Edits to an antibody Fv against a RelE/ParE family toxin

The target was a bacterial type II toxin-antitoxin system RelE/ParE family toxin: MTYQIEYTESAIDDIAYFKKYERVLIVTAIEEQLTYEPIREVRNRKPMGANALARWEVRVGKYRIFYDVEVLDRVVLIKAVGWKAHNTLYIRGKEYPL

The starting Fv, numbered sequentially along its heavy (HC) and light (LC) chains, was: VH: QVQLQESGPGLVKPSETLSLTCTVSGFSITYRNWHWVRQAPGKGLEWLGVILAFGVEKYNTPFTSRLTISVDTSKNQFSLKLSSVTAADTAVYYCARLAHPRQDHWGQGTLVTVSS VL: EIVLTQSPDFQSVTPKEKVTITCRASQSIDDDLHWYQQKPDQSPKLLIKHASTLESGIPSRFSGSGSGTDFTLTINSLEAEDAATYYCQQFDKYPYTFGQGTKLEIK

This is the structural model for those sequences.
């Protein structure tokens, strides 16, 4: 059972902030990890608590990908993409308080 | 309304490169997945490949060495190049958006004949 | 690569009869299978999504069933305009693949 990947305009802008090689890594990881069972909790993928970003997070090295899932339509919606440095989340180079 | 339209030469010489462009209207091509499919005369449908968001490419196994799919966001177009063609590459070529639960779209198809 | 094998390759059918077309996958694809209809000189038209979900605008005489490796397209009470070639298509794994097609003709 596969899911199609979509991006919000905000997530598009977040990804555009990265260098080309990083964008390829991020998108490849999204396709590999979220096409199947995007709502299954594993070590690097968990539901989020109440917050403004998304219902789910997947971790890929330093990168953090925040997404919602439309289960009935089988769509994964990427809401935000950032990275962690020194236990702080950054989105487009700005610290994002959680 | 989303429309896809293939364009390019209808005749290509053997050993040359087949080049097609799909123009998308009513919808931005950026950050979406776009496919090429072909159908030889009297034969079935054959999936060629896809370009994913941000330029990640997947190709059907027989075409990995000959096929390139690319995007031109400024023209809202995506393209197919198939090198070293033979008569076996004669087909109707379709551009398409596949597998999306709400967005199944096909171009009208364009016949490309490979002949001297 | 996931091979889809359709049966039959060809069938000549009387109007108002029930038609059954099968598609067998070489490995499990869950319900990641679409059915397409293609008339001469036309692009394929989506009929059935995810093995069993009827596409908007498609007549209710079309239905699909199956999961895993065995799938069926059914046309209850065939109409003349249903004369076409039918394809199953999987999207569980790249490369995407189509069945070889089933051609239906009207007697």
């Amino acid at each position: 059972m596969t899911y199609q990947i979509e991006y919000t305009e905000s997530a598009i802008d977040d990804i555009a902030y990265f260098k080309k090689y990083e964008r390829v890594l991020i998108v490849t990881a999204i396709e590999e990890q979220l096409t199947y069972e995007p709502i299954r909790e594993v070590r690097n993928r968990k539901p989020m608590g109440a917050n403004a970003l998304a219902r789910w997070e997947v971790r890929v090295g330093k990168y953090r990908i925040f997404y919602d899932v439309e289960v009935l339509d089988r769509v994964v919606l990427i809401k935000a993409v950032g990275w962690k440095a020194h236990n702080t989340l950054y989105i487009r180079g700005k610290e994002y308080p959680l | 309304q989303v429309q896809l339209q293939e364009s390019g030469p209808g005749l290509v010489k053997p050993s040359e490169t087949l080049s097609l462009t799909c123009t998308v209207s009513g919808f931005s091509i950026t950050y979406r997945n776009w496919h090429w499919v072909r159908q030889a005369p009297g034969k079935g449908l054959e999936w060629l490949g896809v370009i994913l968001a941000f330029g990640v490419e997947k190709y059907n196994t027989p075409f990995t060495s000959r096929l390139t799919i690319s995007v031109d966001t400024s023209k809202n177009q995506f393209s197919l190049k198939l090198s070293s063609v033979t008569a076996a590459d004669t087909a109707v070529y379709y551009c398409a958006r596949l597998a999306h639960p709400r967005q199944d779209h096909w171009g009208q198809g364009t016949l490309v004949t490979v002949s001297s | 690569e996931i091979v889809l094998t359709q049966s039959p390759d060809f069938q000549s059918v009387t109007p108002k009869e029930k038609v059954t077309i099968t598609c067998r996958a070489s490995q499990s694809i869950d319900d990641d299978l679409h059915w397409y209809q293609q008339k001469p000189d036309q692009s394929p038209k989506l009929l059935i999504k995810h093995a069993s979900t009827l596409e908007s605008g498609i007549p209710s005489r079309f239905s699909g069933s199956g999961s895993g490796t065995d799938f069926t397209l059914t046309i209850n009470s065939l109409e003349a305009e249903d004369a076409a070639t039918y394809y199953c298509q999987q999207f569980d794994k790249y490369p995407y693949t189509f069945g070889q097609g089933t051609k239906l003709e009207i007697k």

All structures and outcomes described here were computed, and none was measured.

The first variant, LC Y96G, removed a CDR-L3 tyrosine that only grazed target Gln4. Once this edit was made, the binder was predicted to grip far more loosely than the starting design. The complex could not be modelled reliably. Since the ring had so little contact with the target, it probably mattered as a support for the binding loops.

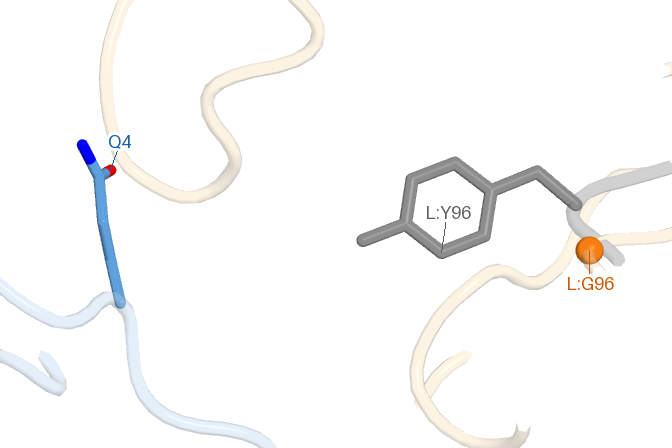
LC Y96G beside target Gln4, with the old side chain in gray, the new residue in orange and the target in blue. Here and below, any dashes link polar atoms that lie close in one sampled model; a bond that most other predictions lack is treated as absent in the text.

HC P101T replaced a CDR-H3 proline that rested against target Gln4, Asp73 and Val75. With this edit, the binder was expected to bind more avidly, and the variant became the best design so far. The threonine lay against target Asp73 and Arg74 and hydrogen-bonded to the Asp73 backbone, while HC Val56 reached target Val24 and HC His100 engaged target Thr2. Proline cannot donate a hydrogen bond, so threonine probably suited this exposed backbone better.

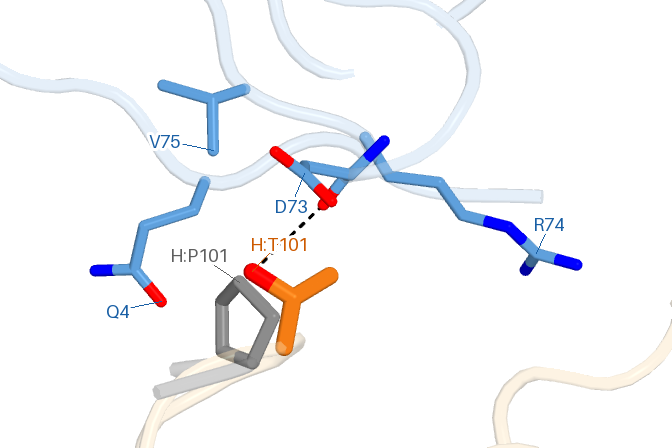
HC P101T with target Gln4, Asp73, Arg74 and Val75.

HC L98Q changed a CDR-H3 leucine that had no consistent contact with the target. The mutant was predicted to bind far less avidly than the best design so far. No dependable binding mode emerged, so contacts could not explain the loss, though the leucine may have braced the loop from within.

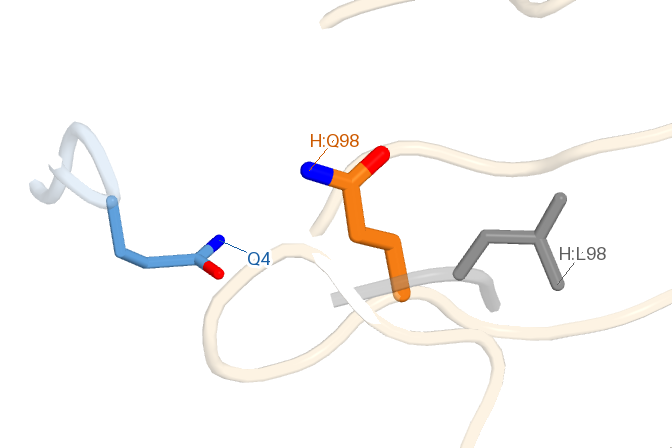
HC L98Q near target Gln4, with the variant superimposed on the earlier design's pose.

HC N33T altered a CDR-H1 asparagine that brushed target Glu31. The variant was computed to bind about as strongly as the best design so far and was not kept. The threonine made no lasting contact, and HC Phe54 picked up target Ala16. The asparagine's marginal contact was apparently dispensable.

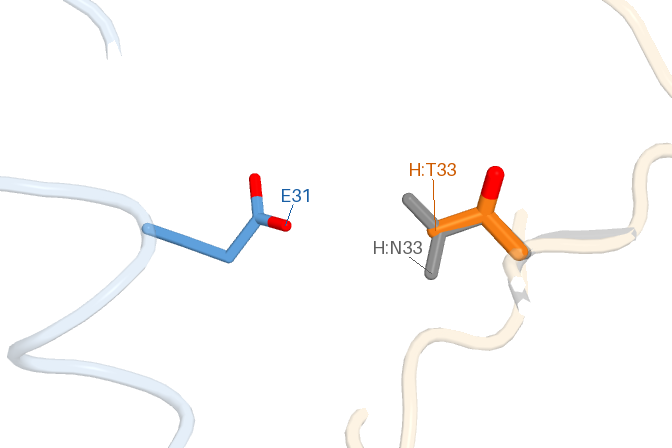
HC N33T with target Glu31.

LC D92Y replaced a CDR-L3 aspartate that lay against target Tyr36 and hydrogen-bonded to it. With this edit, the modelled binder gripped better, and the tyrosine was carried forward alongside HC P101T. It contacted target Tyr36 and bonded to it through its own backbone, although HC His100 lost its packing against target Thr2. An aromatic ring was probably a better neighbour for the target's tyrosine than a carboxylate.

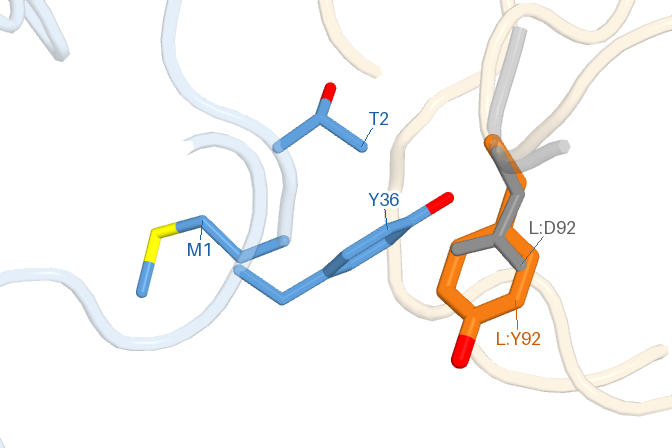
LC D92Y with target Met1, Thr2 and Tyr36.

HC L52K put a positive charge in CDR-H2, where leucine had leaned on target Glu31. Once it was made, the predicted grip was looser than that of the best design so far. The lysine kept that contact and added a salt bridge, but HC Val56 parted from target Val24 and HC Arg102 from target Gln4. The ion pair probably did not repay the lost packing and the cost of partly burying a charge.

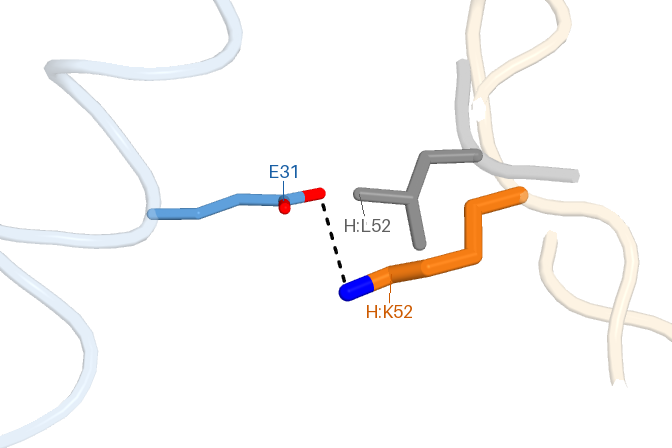
HC L52K with target Glu31.

LC K93R exchanged one basic residue for another at a CDR-L3 position just within reach of target Tyr36. The binder was expected to bind much as before, and the lysine stayed. Arginine made the same glancing contact, which suggested that neither side chain contributed much.

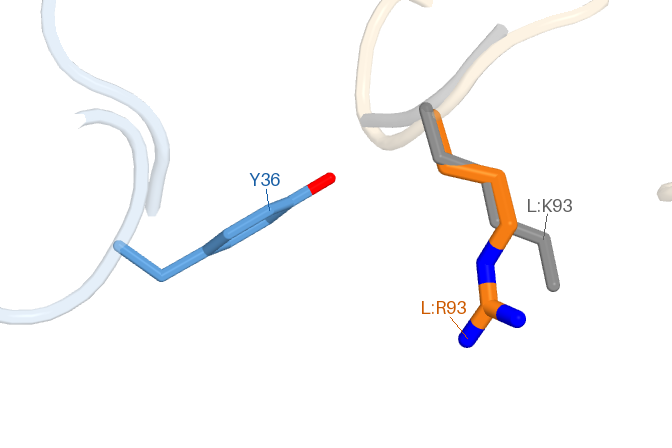
LC K93R with target Tyr36.

LC D32A truncated a CDR-L1 aspartate that nestled against target Met1 and Thr2, hydrogen-bonding to both backbones and to the threonine side chain. The mutant was predicted to bind far less avidly than the best design so far. Alanine scarcely reached target Thr2. HC His100 lost its hydrogen bond to that residue, HC Thr101 its bond to target Asp73, and LC Asp30 its packing against target Met1. New HC contacts with target Arg23, Val27 and Glu31 did not compensate. The carboxylate appeared to anchor the target's N-terminus.

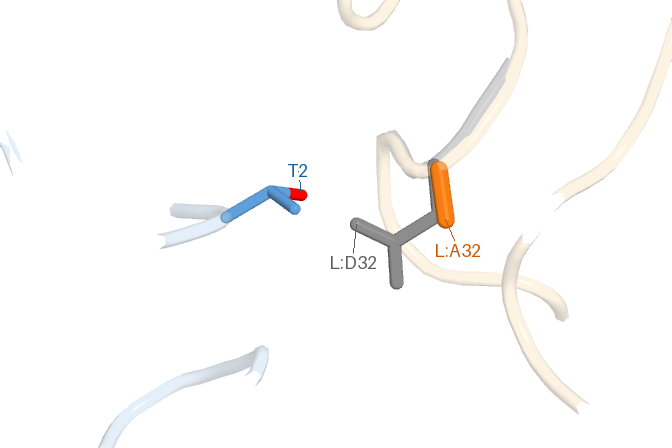
LC D32A with target Thr2, the old binder superimposed on the new pose.

HC R102V replaced a CDR-H3 arginine that lay along target Gln4 and formed a salt bridge with target Glu6. The variant was computed to bind less strongly than the best design so far. Valine still touched target Gln4, and HC Arg97 took up a salt bridge to target Glu6, but this was apparently an inferior substitute for the original pair.

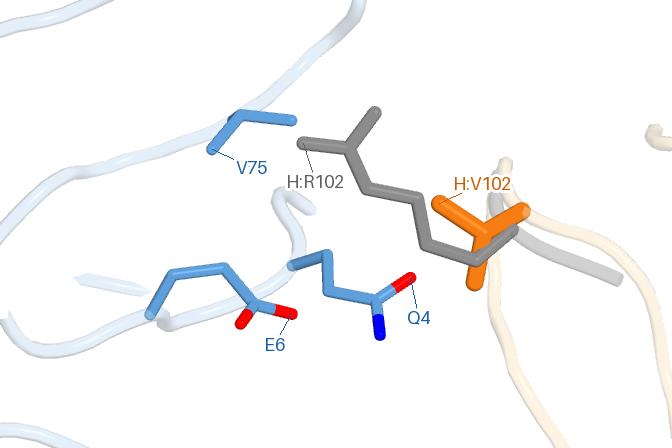
HC R102V with target Gln4, Glu6 and Val75.

LC D31N neutralized the CDR-L1 aspartate that formed a salt bridge with target Arg74. With this edit, the modelled binder gripped worse. Asparagine kept a hydrogen bond to the arginine and is nearly the same shape as aspartate, so the missing charge was the likely cause.

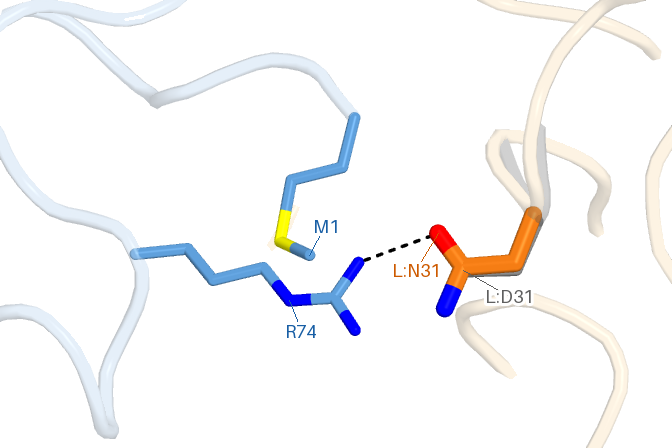
LC D31N with target Met1 and Arg74.

LC D32E added one methylene to the aspartate that held target Met1 and Thr2. The edit severely undermined the predicted interaction. The binder could no longer be placed with confidence. Taken with the alanine variant, this suggested that the site needed a carboxylate at just the reach of aspartate.

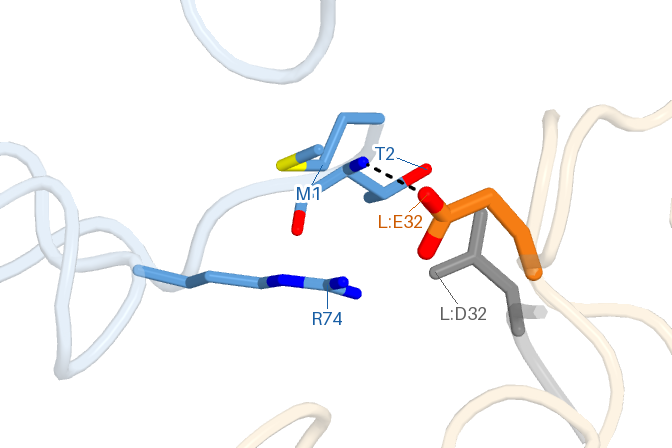
LC D32E with target Met1, Thr2 and Arg74.

LC D31R reversed the charge of the aspartate paired with target Arg74. Once it was made, the binder was predicted to grip far more loosely than the best design so far. There was no trustworthy complex to inspect, but repulsion between the arginines, perhaps with crowding, would explain why reversing the charge cost more than removing it.

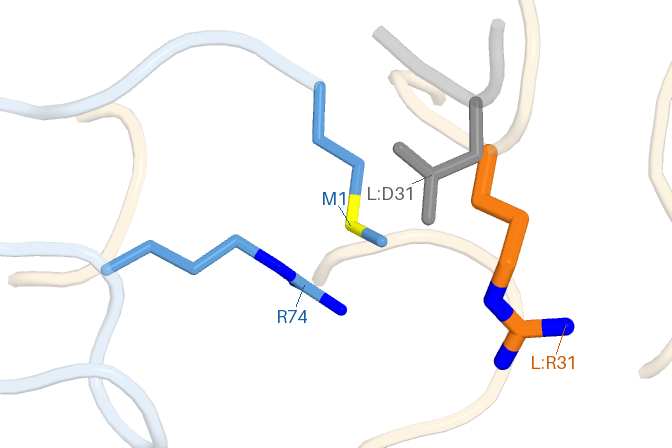
LC D31R with target Met1 and Arg74.

LC Y92K replaced the newly introduced tyrosine, which sat against target Tyr36 and bonded to it through the backbone. With lysine there, the binder was expected to bind less avidly. Both interactions survived, and HC His100 and LC Phe91 closed in on target Thr2. However, the hydrogen bonds from HC His100 to target Thr2 and HC Thr101 to target Asp73 disappeared, as did the packing of LC Asp30 against target Met1. The ring may have helped seat the neighbouring loops.

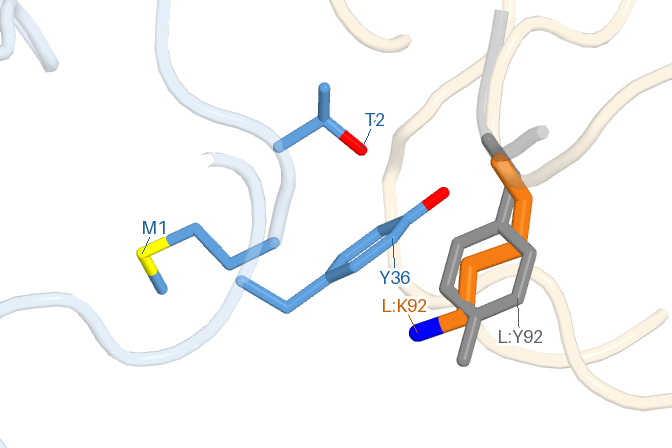
LC Y92K with target Met1, Thr2 and Tyr36.

HC Y31I changed a CDR-H1 tyrosine that rested on target Ile12. The mutant was predicted to bind about as well as the best design so far and was set aside. Isoleucine only skimmed target Tyr7. HC Ala53 gained target Val27, HC Phe54 traded target Tyr7 for Ala16 and Arg23, and LC Asp32 lost its bond to the target Met1 backbone. The gains and losses seemed to cancel.

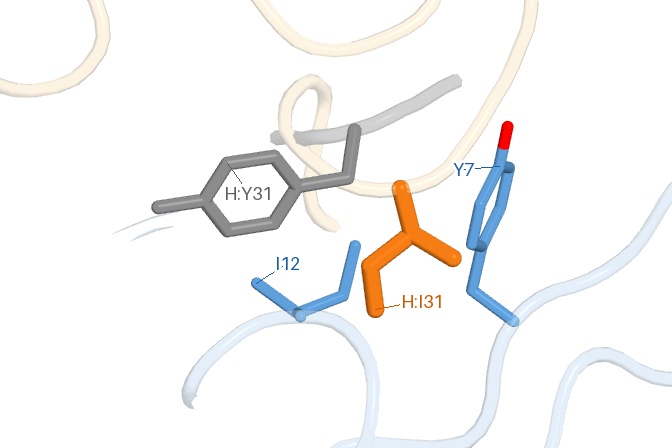
HC Y31I with target Tyr7 and Ile12.

HC H100G removed a CDR-H3 histidine that hydrogen-bonded to target Thr2 and held target Gln4 through packing and a backbone hydrogen bond. The variant was computed to bind less strongly than the best design so far. Glycine hardly met target Gln4, and HC Thr101 and HC Arg102 also lost contacts there, though the arginine gained a salt bridge to target Glu70. A more flexible loop, lacking the imidazole, probably held this strand less well.

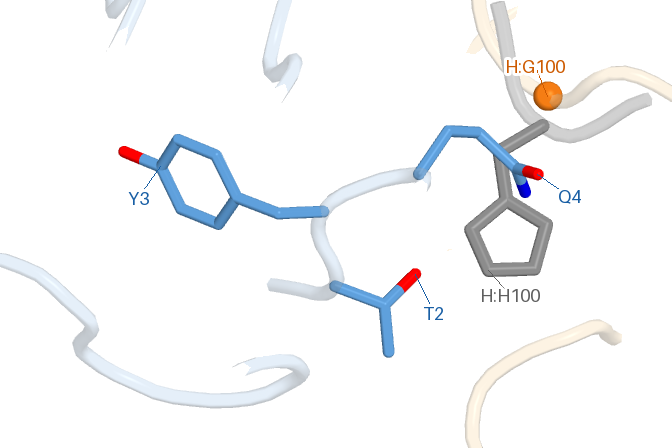
HC H100G with target Thr2, Tyr3 and Gln4.

HC A53P replaced a CDR-H2 alanine that touched target Tyr7. With this edit, the modelled binder gripped better, and the proline was carried forward. It kept the same contact, while HC Leu52 gained target Val27 and HC Phe54 shifted from target Tyr7 to Ala16 and Arg23. Proline may have fixed the loop in a shape suited to the helical surface. The phenylalanine had shifted similarly with HC Y31I for no net gain, so that movement alone was not a clear explanation.

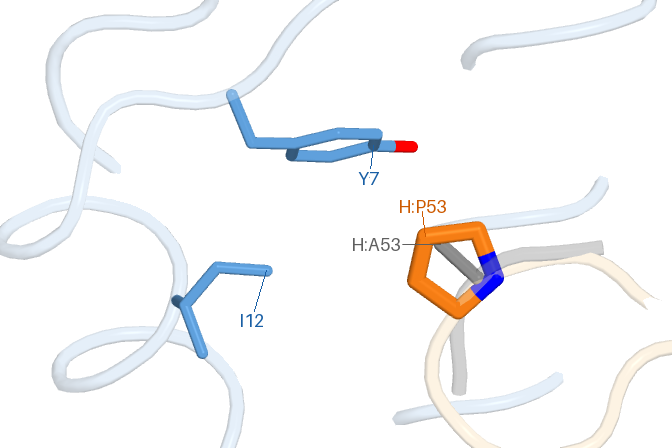
HC A53P with target Tyr7 and Ile12.

LC Y92L put an aliphatic side chain in place of the tyrosine that contacted and hydrogen-bonded to target Tyr36. The edit weakened the predicted interaction. Leucine lost both interactions and merely brushed target Thr2. Tyrosine had now outdone aspartate, lysine and leucine, suggesting that its aromatic ring offered more than hydrophobicity alone.

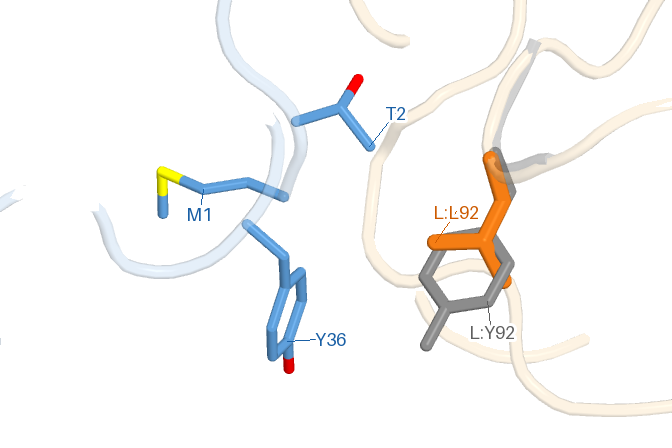
LC Y92L with target Met1, Thr2 and Tyr36.

The best design overall combined HC P101T/A53P with LC D92Y. It had a confidently modelled interface and was predicted to bind far better than the starting design. Its sequence was: VH: QVQLQESGPGLVKPSETLSLTCTVSGFSITYRNWHWVRQAPGKGLEWLGVILPFGVEKYNTPFTSRLTISVDTSKNQFSLKLSSVTAADTAVYYCARLAHTRQDHWGQGTLVTVSS VL: EIVLTQSPDFQSVTPKEKVTITCRASQSIDDDLHWYQQKPDQSPKLLIKHASTLESGIPSRFSGSGSGTDFTLTINSLEAEDAATYYCQQFYKYPYTFGQGTKLEIK

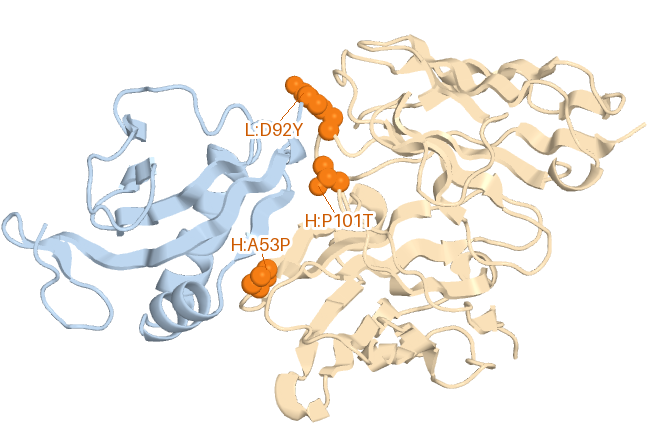
The final complex, with the target in pale blue, the binder in pale orange and the side chains changed by HC P101T/A53P and LC D92Y as orange spheres.

Against this target, the predictions favored an acidic CDR-L1, with LC Asp32 holding the target's N-terminus and a negative charge at LC position 31 facing target Arg74. In CDR-H3, they favored HC His100 against target Thr2 and Gln4, a hydrogen-bond donor such as HC Thr101 at the target Asp73 backbone, and HC Arg102 opposite target Glu6. Target Tyr36 was best matched by the aromatic LC Tyr92, and the surface from target Tyr7 across the helices by a hydrophobic CDR-H2 bearing HC Leu52, Pro53, Phe54 and Val56. HC positions 31 and 33 and LC position 93 each tolerated the one substitution tried.

The predictions argued against shortening or lengthening LC Asp32, removing or reversing the charge of LC Asp31, and trading HC Leu52 for a salt bridge. They also favored keeping LC Tyr96 and HC Leu98, whose replacements were very costly even though the original side chains made little or no contact with the target.